# Antibody Fv recognition of a Bacteroidota DUF3127 domain-containing protein

Target sequence: METTAKLKKIFPIVTGQGKNGTWKKQELLFEIGGQYPKSLFGAIWGDKVDTTLLKEGNTLRLFFDIESREFNGRWYTDVKIWKLEPETGSTSSPLQDSPPVSDVAPDDLGYDPMDPLPF

Starting Fv, numbered sequentially along each chain: VH: QVQLVQSGAEVKKPGASVKLSCKASGFISRYNLISWVRQAPGQGLEWMGEIDLNSGGTNYAQKFQGRVTITADTSTSTAYMELSSLRSEDTAVYYCARLQIYFYADSSHPDGVYFDSWGQGTLVTVSS VL: DIQMTQSPSSLSASVGDKVTITCHASQGISDQLAWYQQKPGKAPKPLIYASDILLSGVPSRFSGGGSGADYTLTISSLQPEDFATYYCQQLYNLPYTFGQGTKVEIK

This is the structural model for those sequences.
Amino acid sequence: METTAKLKKIFPIVTGQGKNGTWKKQELLFEIGGQYPKSLFGAIWGDKVDTTLLKEGNTLRLFFDIESREFNGRWYTDVKIWKLEPETGSTSSPLQDSPPVSDVAPDDLGYDPMDPLPF
Amino acid sequence: QVQLVQSGAEVKKPGASVKLSCKASGFISRYNLISWVRQAPGQGLEWMGEIDLNSGGTNYAQKFQGRVTITADTSTSTAYMELSSLRSEDTAVYYCARLQIYFYADSSHPDGVYFDSWGQGTLVTVSS
Amino acid sequence: DIQMTQSPSSLSASVGDKVTITCHASQGISDQLAWYQQKPGKAPKPLIYASDILLSGVPSRFSGGGSGADYTLTISSLQPEDFATYYCQQLYNLPYTFGQGTKVEIK
Repeated sequence: METTAKLKKIFPIVTGQGKNGTWKKQELLFEIGGQYPKSLFGAIWGDKVDTTLLKEGNTLRLFFDIESREFNGRWYTDVKIWKLEPETGSTSSPLQDSPPVSDVAPDDLGYDPMDPLPF
Repeated sequence: QVQLVQSGAEVKKPGASVKLSCKASGFISRYNLISWVRQAPGQGLEWMGEIDLNSGGTNYAQKFQGRVTITADTSTSTAYMELSSLRSEDTAVYYCARLQIYFYADSSHPDGVYFDSWGQGTLVTVSS
Repeated sequence: DIQMTQSPSSLSASVGDKVTITCHASQGISDQLAWYQQKPGKAPKPLIYASDILLSGVPSRFSGGGSGADYTLTISSLQPEDFATYYCQQLYNLPYTFGQGTKVEIK
């Protein structure tokens, strides 16, 4: 899956031990959607993703998978980012202010605790 | 950095109820489970129950079922715990704590679960 | 409910000593165990999750171990700031029960 999103917040890198060695995760808060912005909370795992593009305020093309896992009667959905690219779709037609891909569906509602308004 | 700020100390008589608050601020992920944990003087920690701040879903320890009610106001990111029919044995410091859950890419169960943020605690004294 | 039993309930030790605290669960908990440090008048502070994974900022003298139903917290060389009460907690099944605590005191 892919979408264009604005990077709002970069969270600290978290490391831990798993059965297959050390894991590393960095959580990221994005804003998606043009006219009605929504939050997208995702993560990068390990060192597979180029992090040189991670600057708050950057608009990026995100490439991600979605996975849900159950624990004690609750479902936990993760947005797993496997690729980042610079914004390549920022060039618009002369009369448009929004991205041409209007059918990009927002995933689960992420939220920013300092911003209680959802999209 | 989630911060949990609790309401102030309470003094109650046996048979009364108390309602405590716990306001979450800072970043709150989609995994916003707040637990209430109490500690009687000189005693250990006792898990009472939890609430999902987003959905309002709750779970309670059986010991407190019927006396504890945990609620949330999602617009203010605040959890509440009400304990009814108070007795002297309910004299304790009451903490709220946020549950952190880690899943790494290939696991079907969490790689780690723990309480990563704790409120400052609220003393409830029950005396006649 | 899963019962968590810590041993010892208290111990006295000197700076530089090695300390081991054990935690026994009434059933297997698949390494879903956390350790907390609590100082008087303060909320508990997480040290270790998943039985043996140190949290960021926790000194390397702390280590966790064990599996199944039996777990340990070890402090390889006690420092003055380590005199506190330590709790284990299982997070395998609801309710998320704690051990009764182990108080580590100055000898």

All structures and binding outcomes here were computed, and none was measured.

## Round 1

VH S29N + Y31D with VL L94R was predicted to be damaging. No reliable binding mode emerged. In CDR-H1, Ser29 had lacked steady contacts, but Tyr31 had packed on target Tyr76 and hydrogen-bonded to Asp78 and the Thr77 backbone. An aspartate there could have repelled Asp78. The arginine replaced a CDR-L3 leucine resting on target Asn72.

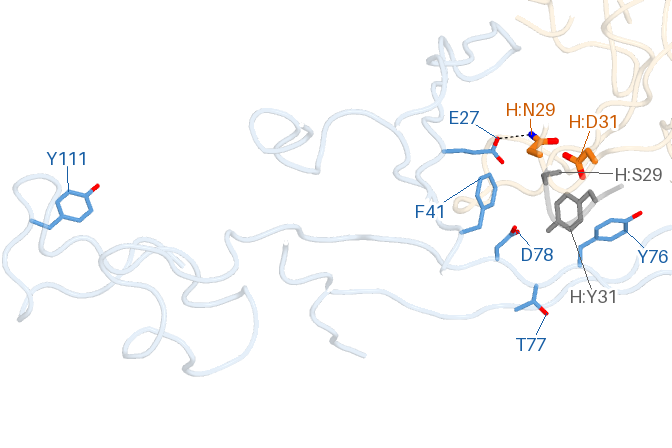
VH Y31D + S29N near target Tyr76, Thr77 and Asp78, with old side chains gray, new ones orange and target residues blue. The close-ups each come from a single predicted structure, whose polar contacts are dashed; only those that persist from model to model count as bonds in the text.

## Round 2

VH D52T + F103L with VL Y49E gave a predicted loss. The complex could not be modelled with confidence. VH Asp52 had only grazed target Arg74, as VL framework Tyr49 had grazed target Gly16 and Trp23. Phe103 in CDR-H3 had packed on target Arg69 and Tyr76, which plausibly suited a flat ring better than a branched leucine.

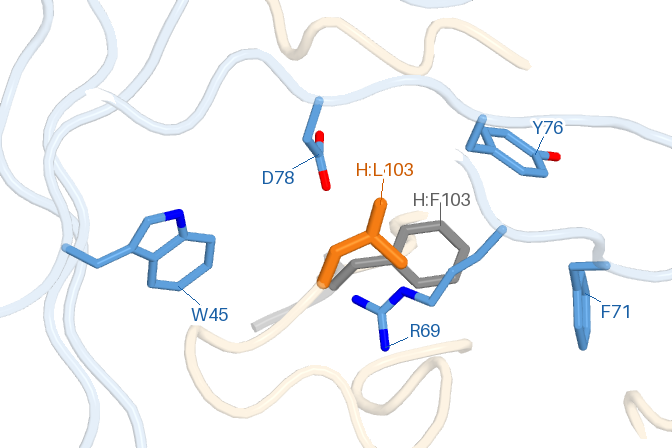
VH F103L with target Arg69, Phe71 and Tyr76.

## Round 3

The predicted effect of VH L33Y + F103Y + Y104K was negative. The Fv's placement became uncertain. Leu33 in CDR-H1 had lain against target Arg74 and Tyr76, and Tyr104 in CDR-H3 against target Trp23 and Trp45. The swaps added bulk at VH 33, a hydroxyl at 103 and a charge in place of the ring at 104, any of which could have disturbed packing.

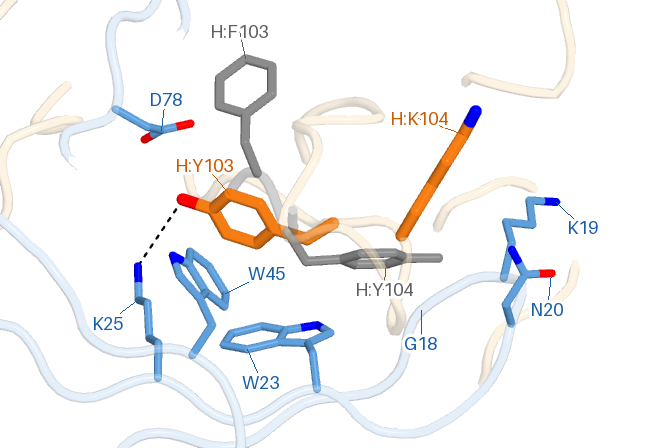
VH F103Y + Y104K near target Trp23, Lys25 and Trp45.

## Round 4

VH Y102F + A105P with VL L91Y was predicted to be advantageous, and became the best design so far. In CDR-H3, Phe102 kept the contact with target Trp23 and added Met114. Where Ala105 had made only glancing contacts, Pro105 packed on target Trp45 and formed a backbone hydrogen bond to Lys80, perhaps also stiffening the loop. VL 91 remained peripheral. The Fv shifted, separating VH Phe27 from target Phe41.

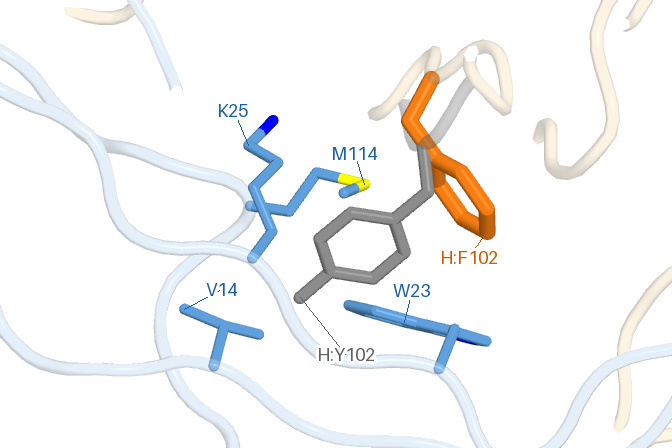
VH Y102F with target Trp23 and Met114.

## Round 5

With VH I101L + S107D and VL D52E, the modelled interface deteriorated. In CDR-H3, Leu101 packed on target Phe71 and Tyr76 as isoleucine had, but Asp107 lost serine's backbone hydrogen bond to target Arg69, a possible cause. Glu52 in CDR-L2 preserved a salt bridge with target Lys19.

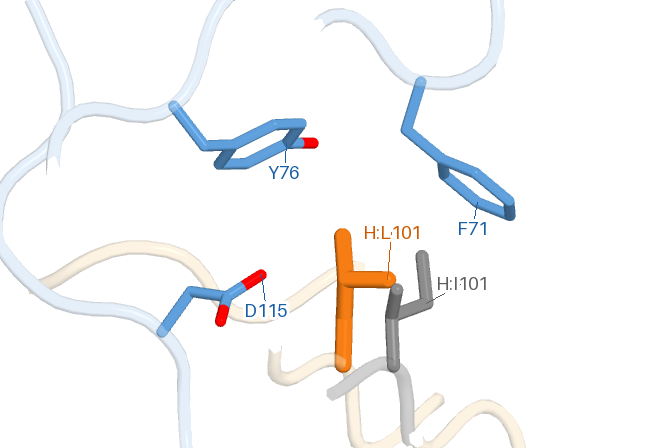
VH I101L with target Phe71 and Tyr76.

## Round 6

VH D116P with VL D31T + Y96F was predicted to be tolerated, without displacing the best design so far. Proline removed a negative charge near target Asp112, while threonine in CDR-L1 gave up a salt bridge with target Lys19. VL Phe96, lacking a hydroxyl, traded a hydrogen bond to target Asn72 for packing on Phe71. These effects may have cancelled.

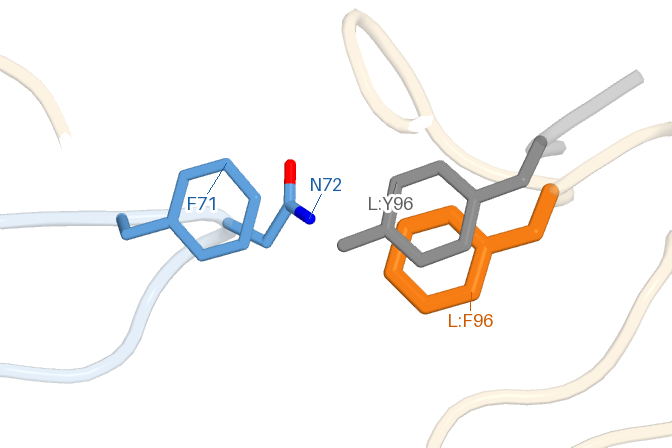
VL Y96F with target Phe71 and Asn72.

## Round 7

VH N59D with VL D52T + I53L was predicted to be neutral and was not kept. Asp59 in CDR-H2 turned a faint contact with target Arg74 into a salt bridge. In CDR-L2, Thr52 lost the bridge to target Lys19, and Leu53 retained packing on target Gly18 but not Lys19. One ion pair had apparently offset another.

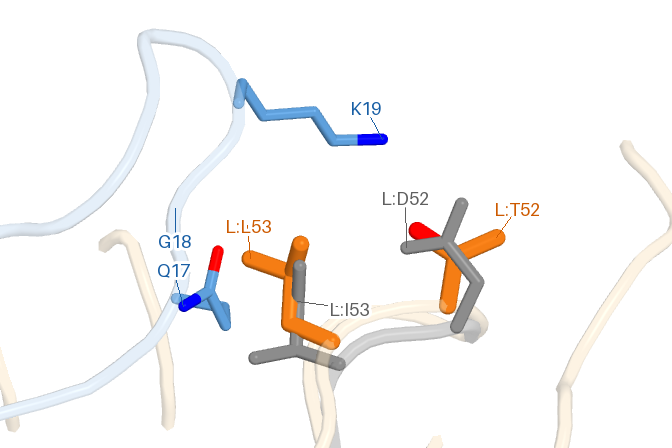
VL I53L + D52T near target Gly18 and Lys19.

## Round 8

A large predicted loss followed VH F103L + Y104L with VL L55F. No dependable arrangement was found. VL Leu55 had made no stable contact, so the likelier cause was the removal of two adjacent CDR-H3 rings that had covered target Arg69, Tyr76, Trp23 and Trp45.

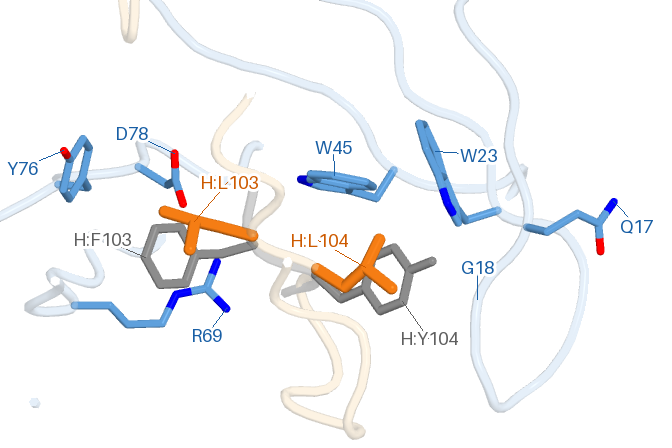
VH Y104L + F103L near target Trp23, Trp45, Arg69 and Tyr76.

## Round 9

VH R30A + Y31H + Y104F produced a predicted gain and was carried forward. Ala30 still packed on target Phe41 but lost arginine's bonds to Asp78 and the Thr77 backbone. His31 maintained tyrosine's contacts with target Tyr76 and Asp78. Phe104 stayed on both target tryptophans, without tyrosine's hydrogen bond to Trp23. As the Fv resettled, VH Ile28 reached target Phe11, although these contacts did not clearly explain the gain.

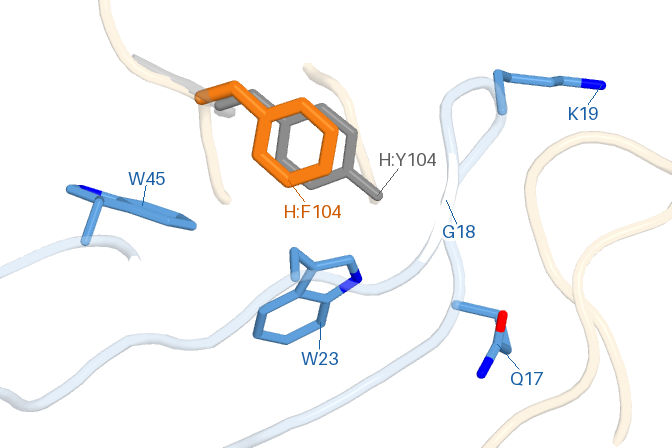
VH Y104F with target Trp23 and Trp45.

## Round 10

The modelled interface deteriorated under VH G57E with VL L54Y + Y91L. Glu57 in CDR-H2 formed a salt bridge with target Arg74, which glycine had merely brushed, but VH Asp52 lost its own. Tyr54 in CDR-L2 gained a backbone hydrogen bond with target Gln17, while VL 91 stayed marginal. The Fv moved and VH Ser107 released target Arg69, possibly outweighing the additions.

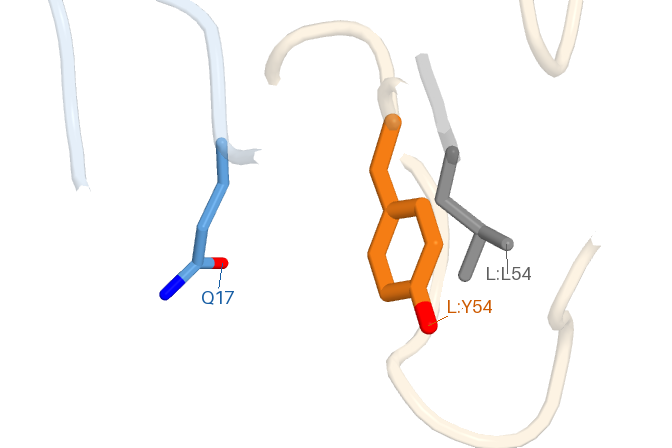
VL L54Y with target Gln17.

## Round 11

VH G57E with VL D31Q + Y91L was predicted to be severely damaging. VH Glu57 again paired with target Arg74 in a shifted complex lacking the VH Asp52 and Ser107 bonds. VL Gln31 lost only a weak contact with target Lys19, and VL 91 changed little, leaving the size of the loss unexplained.

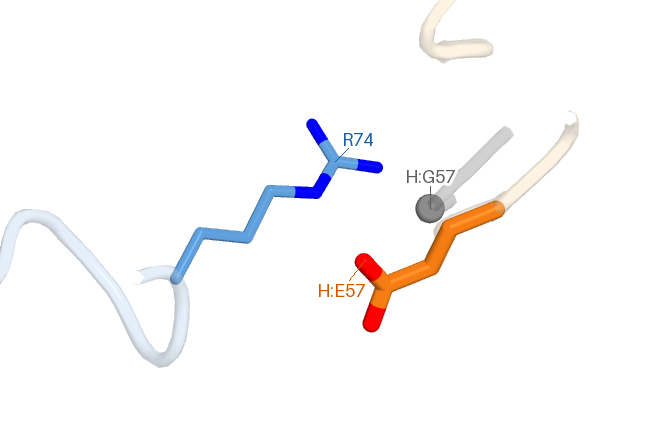
VH G57E with target Arg74.

## Round 12

The predicted effect of VH H31Y + F103Q + D106I was strongly negative. The model offered no trustworthy docking. Glutamine removed the ring lying on target Arg69 and Tyr76. Isoleucine could not replace the salt bridge from CDR-H3 Asp106 to target Lys80, though it removed a like charge near Glu67. Tyrosine at VH 31, present in earlier bound models, was a less likely culprit.

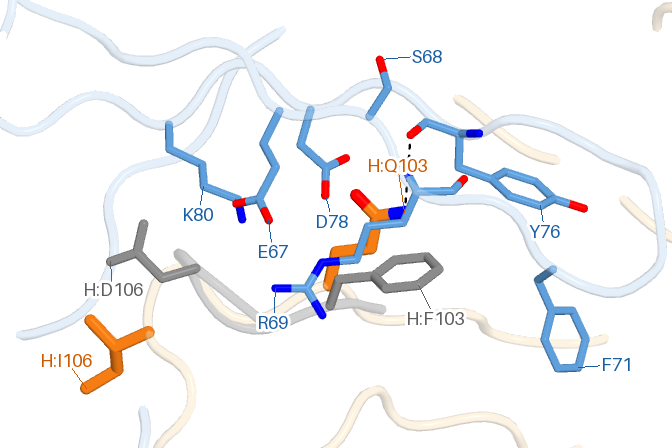
VH F103Q + D106I near target Glu67, Arg69, Tyr76 and Lys80.

## Round 13

With VH G57E and VL Q32Y + Y91L, the modelled interface improved, giving a new best design so far. Tyr32 in CDR-L1 packed on target Phe71, which glutamine had scarcely reached, while VL 91 remained at the fringe. VH Glu57 bridged to target Arg74, this time with the Fv staying in place and the VH Asp52 and Ser107 bonds intact. Rounds 10 and 11 had shared the other two swaps, suggesting that Tyr32 mattered, though each had carried its own third change.

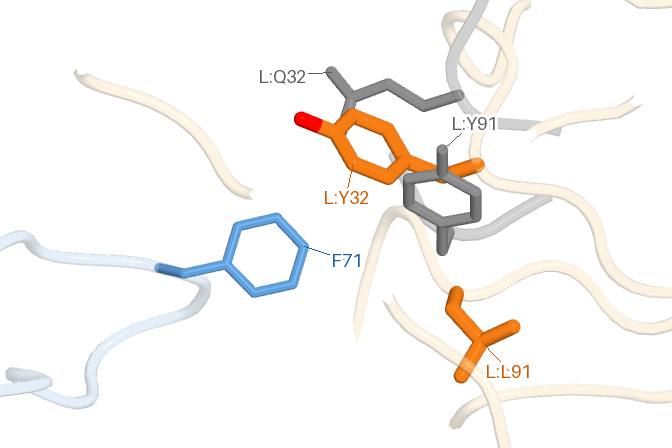
VL Y91L + Q32Y with target Phe71.

## Round 14

VH L99P + F103L + S108G, all in CDR-H3, brought a large predicted loss. Leu103 still packed on target Arg69 and Tyr76 and even reached Phe71. Positions 99 and 108 had made only slight contacts, but proline and glycine may have altered the loop backbone. Hydrogen bonds from VH His31, Pro105 and Ser107 to target Asp78, Lys80 and Arg69, respectively, disappeared.

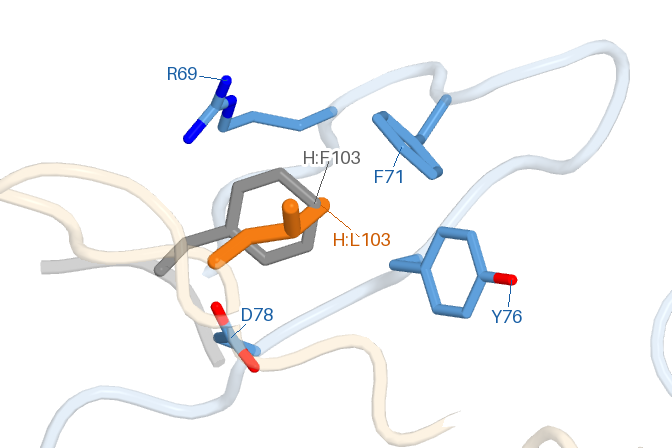
VH F103L with target Arg69, Phe71 and Tyr76.

## Round 15

VH H31Y + F104Y with VL Y96W was predicted to be damaging. VH Tyr31 kept target Tyr76 and Asp78 but lost Thr77, and VH Tyr104 regained the hydrogen bond to target Trp23. In CDR-L3, Trp96 replaced a hydrogen bond to target Asn72 with packing on Phe71 and Asn72. The Fv shifted and VL Tyr32 left target Phe71, perhaps crowded out by the larger ring.

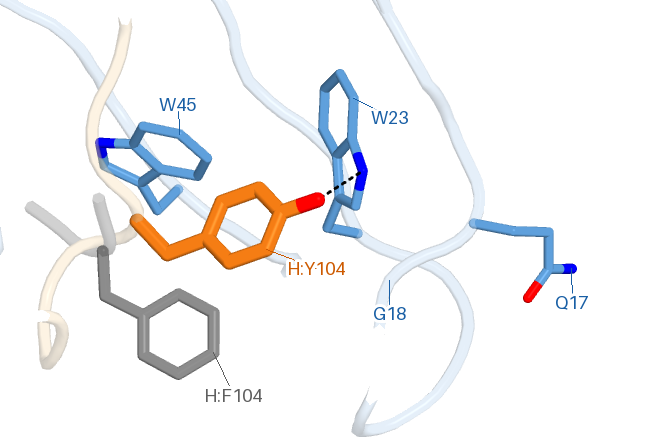
VH F104Y with target Trp23 and Trp45.

## The final design and what the target favored

The round 13 design was best overall, with a confidently modelled interface and a large predicted gain over the start. It carried VH R30A + Y31H + G57E + Y102F + Y104F + A105P and VL Q32Y, with VL 91 back at leucine.

Final sequences: VH: QVQLVQSGAEVKKPGASVKLSCKASGFISAHNLISWVRQAPGQGLEWMGEIDLNSGETNYAQKFQGRVTITADTSTSTAYMELSSLRSEDTAVYYCARLQIFFFPDSSHPDGVYFDSWGQGTLVTVSS VL: DIQMTQSPSSLSASVGDKVTITCHASQGISDYLAWYQQKPGKAPKPLIYASDILLSGVPSRFSGGGSGADYTLTISSLQPEDFATYYCQQLYNLPYTFGQGTKVEIK

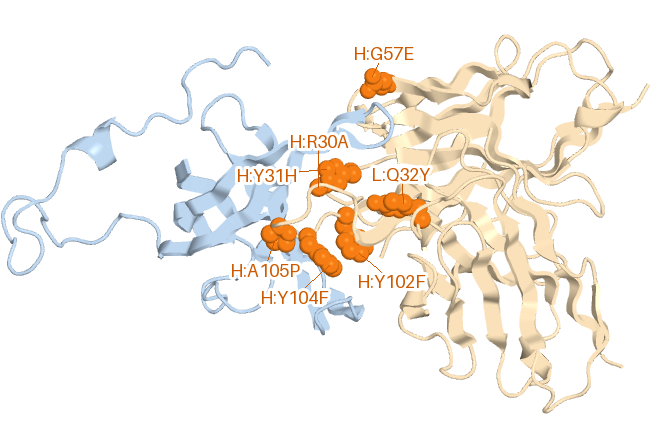
The final complex, with the target pale blue, the binder pale orange and side chains differing from the start as orange spheres.

Because swaps came in groups, individual preferences remained inferences. The predictions favored an aromatic CDR-H3 against the target's strands: VH Phe102 on Trp23, Phe103 on Arg69 and Tyr76, and Phe104 on both tryptophans, with Pro105 on Trp45. Target Phe71 suited a hydrophobic surround of VH Ile101, Pro110 and Val113 plus VL Tyr32, while VL Tyr96 hydrogen-bonded to the target's loop residue Asn72.

Target Arg74 suited the acidic cluster of VH Glu50, Asp52 and Glu57, provided the new bridge supplemented the existing ones. In CDR-H1, the models favored nonpolar VH Phe27 and Ala30 at the target's Phe11 and Phe41 patch, and a hydrogen-bonding ring, His31, at target Tyr76 and Asp78.

The predictions argued against replacing VH Phe103, removing the ring at VH 104, placing an acid at VH 31, or disturbing the CDR-H3 backbone bonds to target Arg69 and Lys80.